Mutating a minibinder against an LpdD-like protein

The target was an LpdD-like chaperone-like domain-containing protein from Methanosarcinaceae, or possibly one domain of it. Its site combined the strand at the start of the chain with one face of a helix near the end.

Target sequence: MIQITRKVGRAELILDAKKLGNDYLLTLMGGKEHAGAVAVGVFDEKSQRASSSVISLPGHREEQIALQGARHVSKATRQTTVFIVGIHLDDITPEEIRDTISVSDEMVKSFITFYERSNNTVGEKK

Starting minibinder, 89 residues: MSELREVEREVERKIKEAEELIRELEGIKFIVLPLEFKYGGEQLSIRFTKEVKNDEESIEEVRKFYKVAGEVILEDIKKLKKKEEEKKQ

Modelled complex:
Amino acid sequence: MIQITRKVGRAELILDAKKLGNDYLLTLMGGKEHAGAVAVGVFDEKSQRASSSVISLPGHREEQIALQGARHVSKATRQTTVFIVGIHLDDITPEEIRDTISVSDEMVKSFITFYERSNNTVGEKK
Amino acid sequence: MSELREVEREVERKIKEAEELIRELEGIKFIVLPLEFKYGGEQLSIRFTKEVKNDEESIEEVRKFYKVAGEVILEDIKKLKKKEEEKKQ
């Protein structure tokens, strides 16, 4: 299990990642914790491509984060990824929305970098 | 430049701390390994939970995880510095 935290202004974003068998469960939460969007990323070994699907509850901002993140993580890990995103800040400004999306994308990339560099030699079978 | 040295120094400190802990373990344990850094009023943190025991494999794996975590934090700090420079222009 790995947890990445970024505090930017009043926003504190927490990305948790754990293995679920061979698959991955990621959650990204900020402000009032909730399940805003749930995405599943899959990797196709034959095509070497990842794709994702998302189910959104009311609200559209988490949908993009969840959809893209699940696909990127599945591409990097070659495994199924479940990615749950819930970000809510009262009276969020347009600048805060942009920063939140940007930092969320950075945090997913940070996880992928951590996974690739730590698991290329160790995360393979023992 | 000074952030690079600060991150590297902190990573080395955390590695030595973790190695000392692992060398005293009996049996298999789950331990939490944090790396935290502050820059410009922002906090950057990576925590990982690892199953370890008193052997060289566990020590080497923890050393690798901390070094990678440090690299990730440093990249984030560099992005924050770039944003600060752009705002001053």

The binder's second strand paired through its backbone with target Met1, Gln3, Thr5 and Lys7. Its second helix lay against the target helix, from Glu106 to Ser118. All structures and outcomes were computed rather than measured, with each effect judged by comparing predicted interfaces. Each mutant was built from the current lead, the best design so far, and mutations were always in the binder.

The first mutant had isoleucine in place of Phe65, a helix residue resting on target Phe114 and Ser118. Predicted binding was unchanged, and the starting design remained the current lead. Isoleucine still reached Phe114, though not Ser118, suggesting that a smaller hydrophobic side chain could do the job.

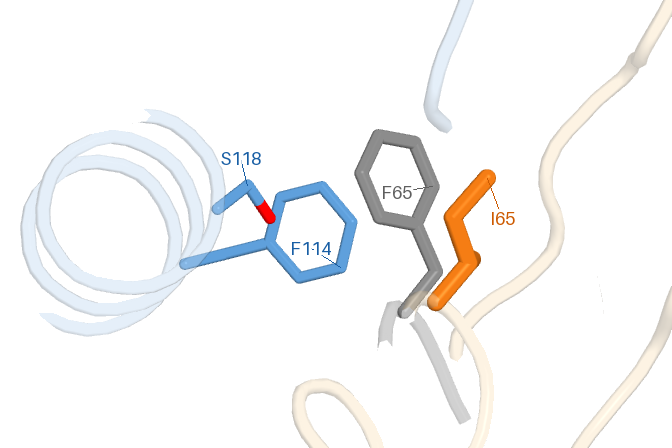
Isoleucine in place of Phe65 near target Phe114 and Ser118, with the old side chain gray, the new one orange and target residues blue. Dashes in these pictures mark polar contacts in a single prediction; some don't hold up in repeat predictions, and the text doesn't count them.

Next came glycine in place of Ile46, a strand residue that lay against target Ile2. This mutant came out behind in the prediction. Glycine only grazed target Gln3, and binder Thr49 lost its backbone hydrogen bond to target Met1. Removing a branched side chain probably cost both hydrophobic packing and strand stiffness.

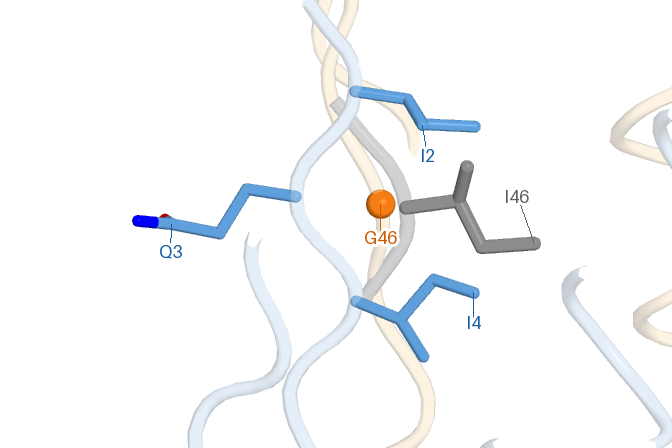
Glycine in place of Ile46, with target Ile2, Gln3 and Ile4.

Arginine was tried in place of Asp76, a helix residue salt-bridged to target Arg6. Predicted binding was greatly reduced, and the model could not place the binder with confidence. Setting one positive charge against another was the likely cause.

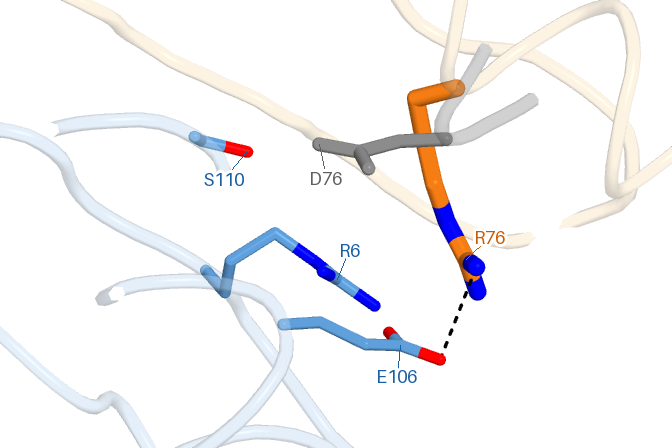
Arginine in place of Asp76, with target Arg6, Glu106 and Ser110.

Another mutant carried threonine in place of Arg47, a strand residue hydrogen-bonded to target Gln3 through both backbone and side chain. Predicted binding improved, and this became the current lead. Only the backbone bond remained, while binder Phe65 took over from Ile46 in touching target Ile2, and binder Glu71 settled against target Arg117. Threonine branches close to the backbone and favors strands, which may have been worth more than the lost bond.

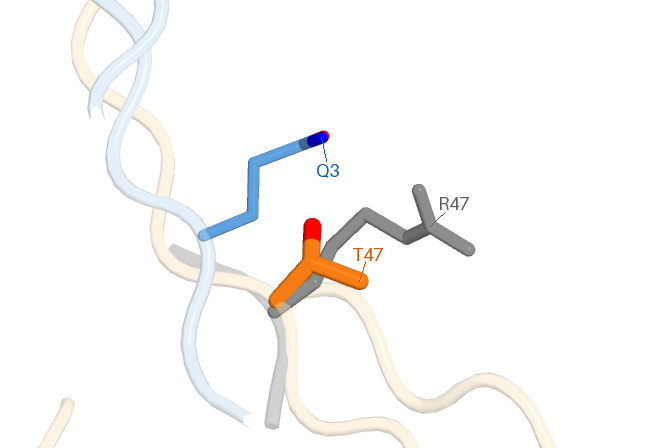
Threonine in place of Arg47, beside target Gln3.

Three mutations followed together: lysine in place of Leu25, arginine in place of Thr47 and glutamate in place of Asp76. Leu25 sat in a loop off the interface, Thr47 paired with target Gln3, and Asp76 now engaged both target Arg6 and Ser110. Predicted binding was reduced. Arginine regained its side-chain bond to Gln3, but had already proved the less favorable choice. Glutamate kept both partners while coming close to the like charge of target Glu106, a possible further cost.

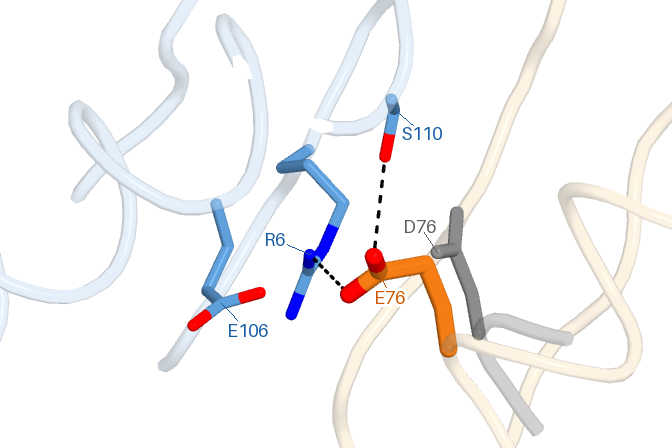
Glutamate in place of Asp76, with target Arg6, Glu106 and Ser110.

The next mutant combined aspartate in place of Leu44, leucine in place of Ser45 and asparagine in place of Val72. On the strand, Leu44 leaned on target Arg6 and Ser45 paired with target Thr5; on the helix, Val72 covered target Ser110, Thr113 and Phe114. It came out far behind in the prediction, with no reliable docking. Making two hydrophobic contacts polar was a plausible cause, though the mutations could not be separated.

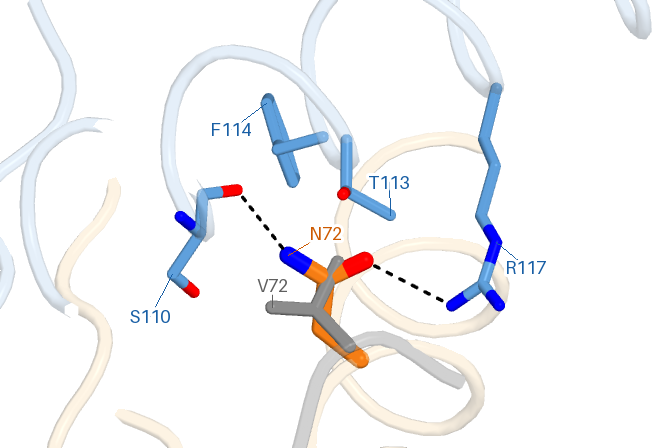
Asparagine in place of Val72, with target Ser110, Thr113, Phe114 and Arg117.

Phenylalanine then went in place of both Glu42 and Leu44, with isoleucine in place of Ala69. Leu44 lay on target Arg6, while Glu42 and Ala69 only brushed target Lys7 and Phe114, respectively. Predicted binding fell sharply. Phe42 found no steady partner, Phe44 stayed on Arg6, and Ile69 pressed against Phe114. However, binder Phe65 lost target Ile2 and Phe114, and binder Lys64 lost a hydrogen bond, suggesting that added bulk displaced existing contacts.

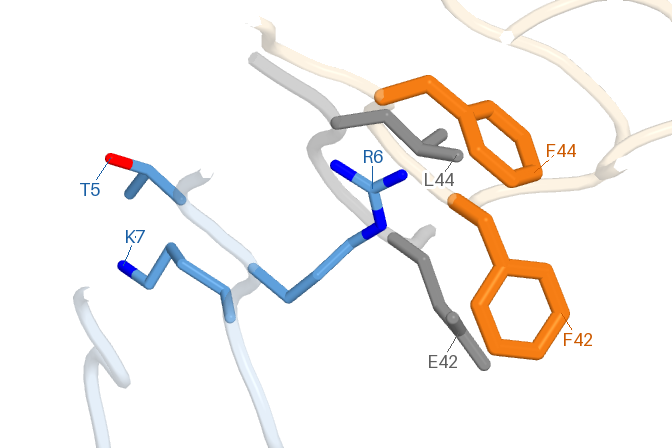
Phenylalanine in place of Leu44 and Glu42, with target Thr5, Arg6 and Lys7.

Alanine in place of Leu44 was tested with glutamate in place of Ile46 and tyrosine in place of Lys64. Leu44 touched target Arg6 and Ile46 touched target Ile4, while Lys64, on the helix, lay along target Ser118 and Thr121 and hydrogen-bonded to the Ser118 backbone. Predicted binding was greatly reduced, and no dependable complex emerged. A charge in the strand's hydrophobic contact may have contributed, as may either other change.

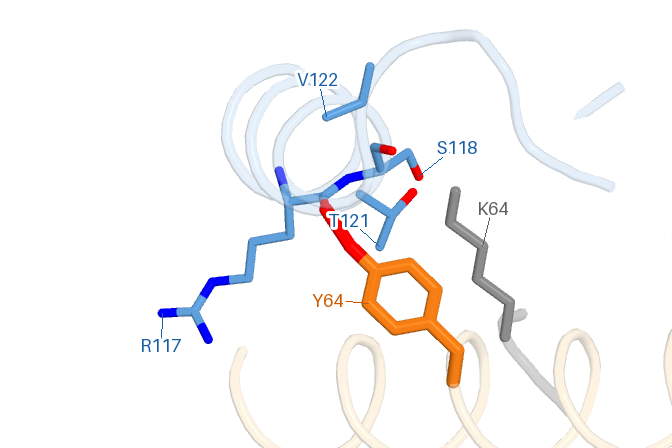
Tyrosine in place of Lys64, with target Arg117, Ser118, Thr121 and Val122.

One mutant had only asparagine in place of Val68, a helix residue nestled against target Phe114 and Arg117. The prediction put it far behind. Asparagine touched the same two residues, although binder Phe65 lost target Ile2. Burying a polar amide beside an aromatic ring probably meant giving up water without gaining good hydrogen bonds.

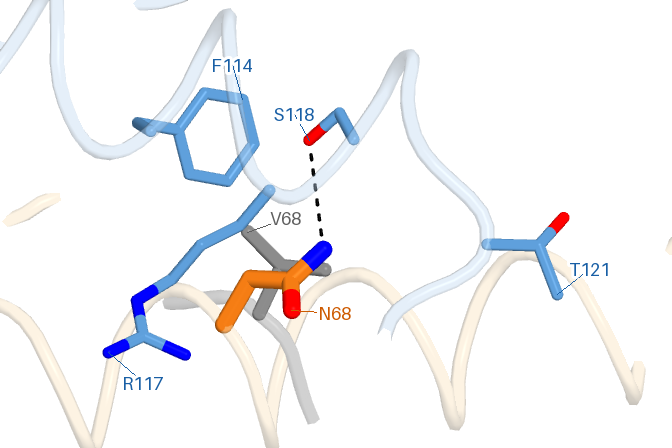
Asparagine in place of Val68, with target Phe114, Arg117, Ser118 and Thr121.

On the same helix, isoleucine went in place of Lys64 and Glu71, and methionine in place of Glu75. Lys64 held target Ser118 and Thr121, and both glutamates formed salt bridges with target Arg117. Predicted binding dropped steeply, leaving the binder's position uncertain. None of these nonpolar side chains could supply the old polar bonds, which offered a likely explanation.

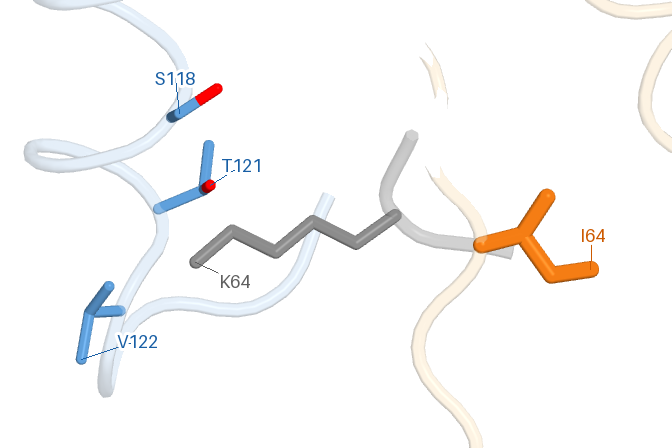
Isoleucine in place of Lys64, overlaid on the current lead's pose, with target Ser118, Thr121 and Val122.

The following mutant had glutamine in place of Leu44, tyrosine in place of Phe65 and asparagine in place of Glu75. The old residues contacted, in order, target Arg6, target Ile2 and Phe114, and target Arg117. It came out behind in the prediction. Glutamine added a hydrogen bond to Arg6, and tyrosine exchanged Ile2 for Ser118. Asparagine made no steady contact, and binder Gln43 lost its backbone pairing with target Lys7. The lost salt bridge and shorter pairing may have outweighed the new bond.

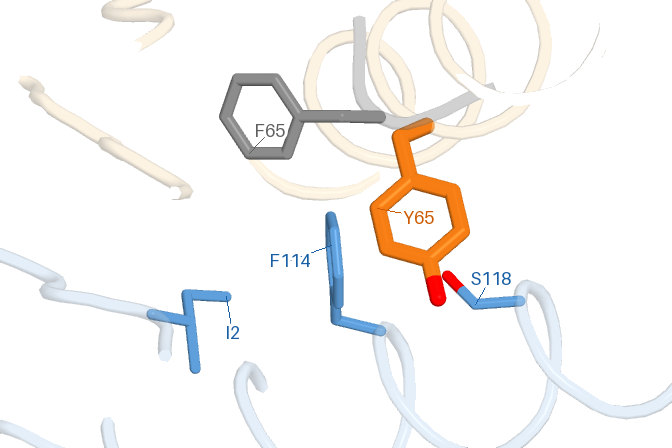
Tyrosine in place of Phe65, with target Ile2, Phe114 and Ser118.

Isoleucine in place of Lys64, the partner of target Ser118 and Thr121, was then tested alone. Predicted binding was greatly reduced. Isoleucine touched target Thr121 and Val122 but could not hydrogen-bond to the Ser118 backbone. This mutation thus sufficed for a large loss, probably because lysine's amino group anchored the binder near the end of the target helix.

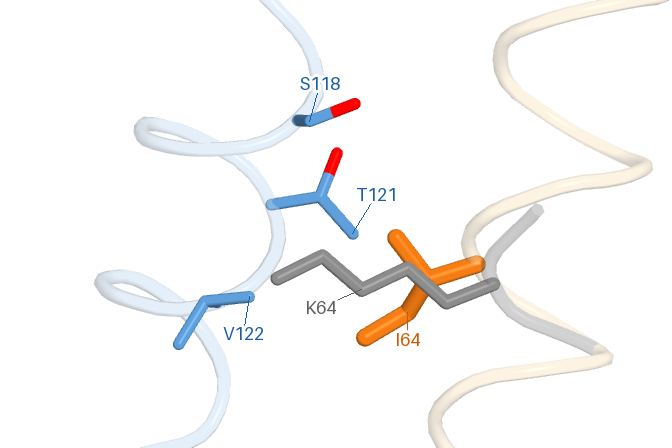
Isoleucine in place of Lys64, with target Ser118, Thr121 and Val122.

Next were isoleucine in place of Glu42, glycine in place of Val68 and alanine in place of Glu71. Glu42 grazed target Lys7, Val68 sat on target Phe114 and Arg117, and Glu71 was salt-bridged to Arg117. Predicted binding was reduced. Ile42 had no steady contact, glycine scarcely reached the target, and alanine touched Arg117 without the salt bridge. Binder Gln43, Lys64 and Asp76 also lost hydrogen bonds. The loss was milder than with asparagine at position 68, hinting that a gap cost less than a buried amide.

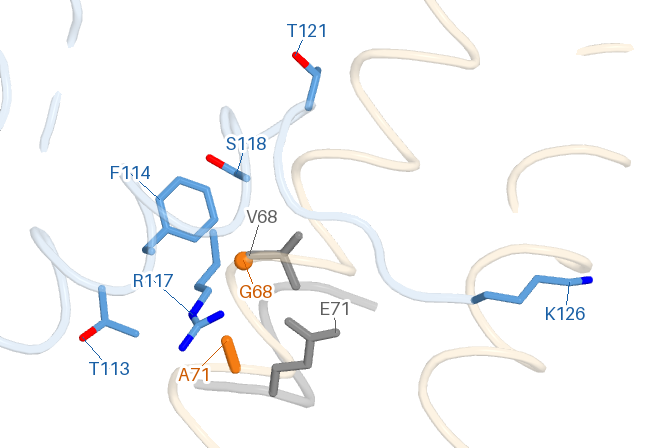
Glycine in place of Val68 and alanine in place of Glu71, with target Thr113, Phe114, Arg117 and Ser118.

Another combination put lysine in place of Arg23, asparagine in place of Gln43 and glutamate in place of Asp76. Arg23 lay off the interface on the first helix, Gln43 paired with target Lys7, and Asp76 engaged target Arg6 and Ser110. The mutant fell far behind in the prediction. Those contacts survived, but glutamate again approached target Glu106, which lost its salt bridge to binder Lys79. Repulsion was a plausible contributor.

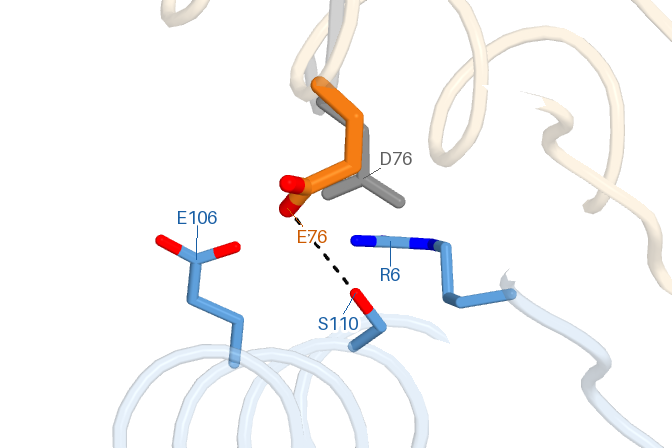
Glutamate in place of Asp76, near target Arg6, Glu106 and Ser110.

Tyrosine was then put in place of Thr49 and Val72, and tryptophan in place of Phe65. Thr49 paired with target Met1, Phe65 touched target Ile2 and Phe114, and Val72 covered target Ser110, Thr113 and Phe114. Predicted binding was much reduced, with no convincing binding arrangement. The larger rings may simply not have fitted.

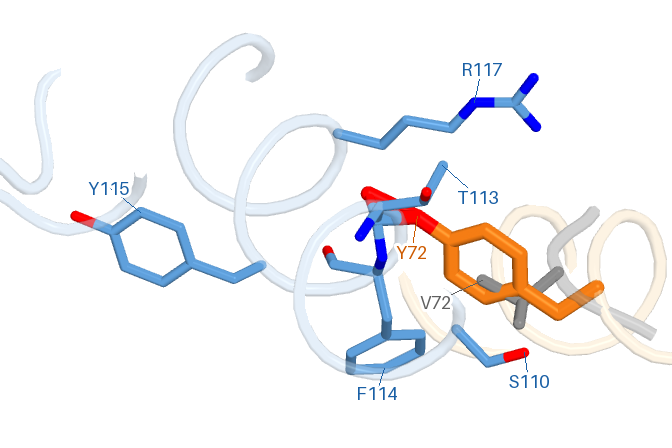
Tyrosine in place of Val72, with target Ser110, Thr113, Phe114 and Arg117.

A further mutant had arginine in place of Glu20, methionine in place of Phe48 and aspartate in place of Glu75. Glu20 lay off the interface on the first helix, Phe48 on the strand only skimmed target Met1 and Ile2, and Glu75 was salt-bridged to target Arg117. It came out ahead in the prediction and became the current lead, carrying all three forward with Thr47. Methionine packed against Ile2, aspartate kept the salt bridge, and Arg20 stayed clear of the target. Binder Glu42 reached target Val8, and binder Lys83 replaced Lys79 opposite target Glu106. Flexible methionine may have fitted better than a rigid ring, but no mutation could be credited alone.

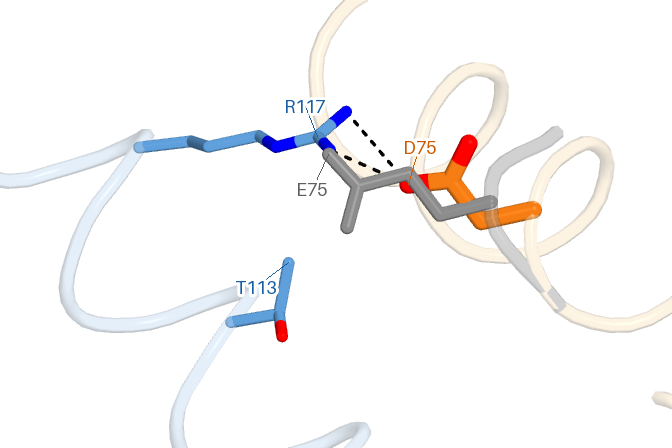
Aspartate in place of Glu75, with target Thr113 and Arg117.

Aspartate was tried in place of Glu57, a second-helix residue with no steady target contact. Predicted binding was essentially unchanged, so the current lead stayed. Aspartate kept the charge and likewise found no partner.

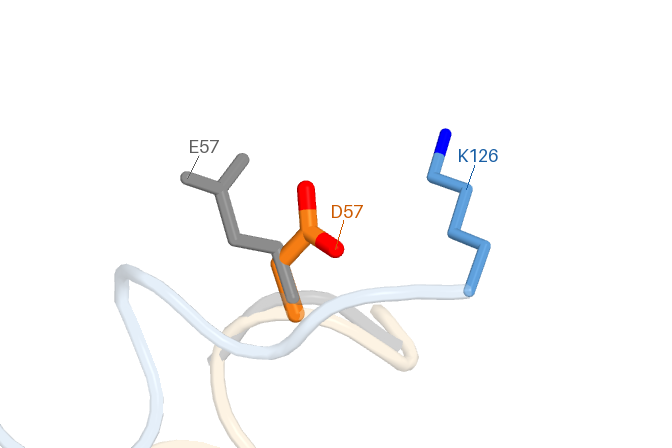
Aspartate in place of Glu57, with target Lys126.

Glutamate went in place of Val32, on the first strand and away from the target. The prediction came out about level, and the mutation was not kept. Glutamate also made no steady contact, which probably explained the tolerance.

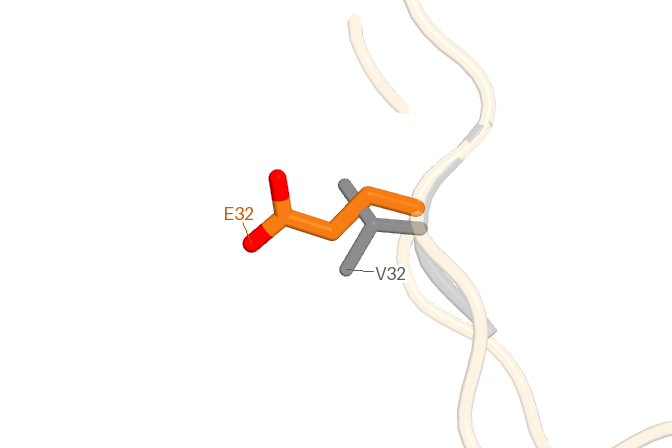
Glutamate in place of Val32, with no target residue close enough to draw.

Leucine in place of Glu3 and glycine in place of Lys29, both off the interface, were combined with glutamate in place of Asp76, which now only hydrogen-bonded to target Ser110. Predicted binding was greatly reduced. Glutamate kept that bond and bridged to target Arg6, but again sat near target Glu106. Every mutant containing Glu76 had fallen behind, consistent with repulsion, though it was never tested alone and glycine could also have loosened the binder's first strand.

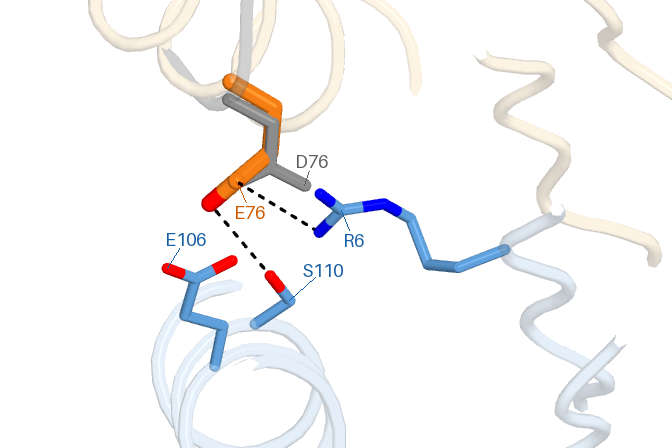
Glutamate in place of Asp76, beside target Arg6, Glu106 and Ser110.

The best design overall carried Arg20, Thr47, Met48 and Asp75. It came out far ahead of the start in the prediction, with a confidently modelled interface.

Final sequence: MSELREVEREVERKIKEAERLIRELEGIKFIVLPLEFKYGGEQLSITMTKEVKNDEESIEEVRKFYKVAGEVILDDIKKLKKKEEEKKQ

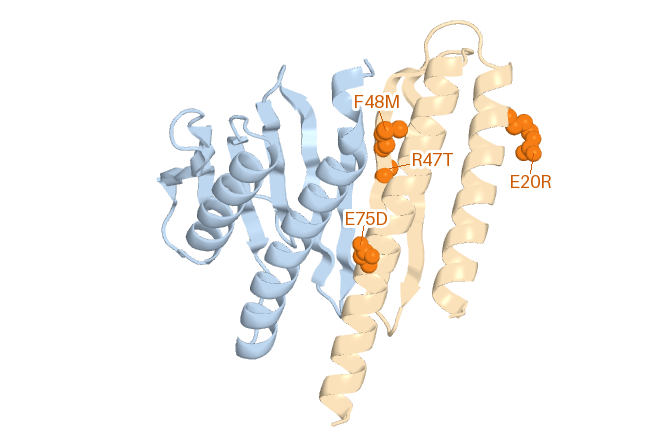
The final complex, with the target pale blue, the binder pale orange and side chains that differ from the start as orange spheres.

The predictions favored a binder strand pairing through positions 43, 45, 47 and 49 with target Lys7, Thr5, Gln3 and Met1, with threonine preferred to arginine at 47. Between these, hydrophobic Leu44, Ile46 and Met48 covered target Arg6, Ile4 and Ile2. On the binder helix, they favored phenylalanine or isoleucine at 65 and valines at 68 and 72 around target Phe114. Polar anchors surrounded this patch: Lys64 for the target Ser118 backbone, acids at 71 and 75 for target Arg117, a short aspartate at 76 for target Ser110, and a lysine for target Glu106.

The predictions argued against glycine at binder position 46, a polar amide at 68, isoleucine at 64 and a positive charge at 76. Less certainly, because these came only in combinations, they also disfavored extra bulk around target Phe114, loss of the acids facing target Arg117, and a longer acid reaching toward target Glu106.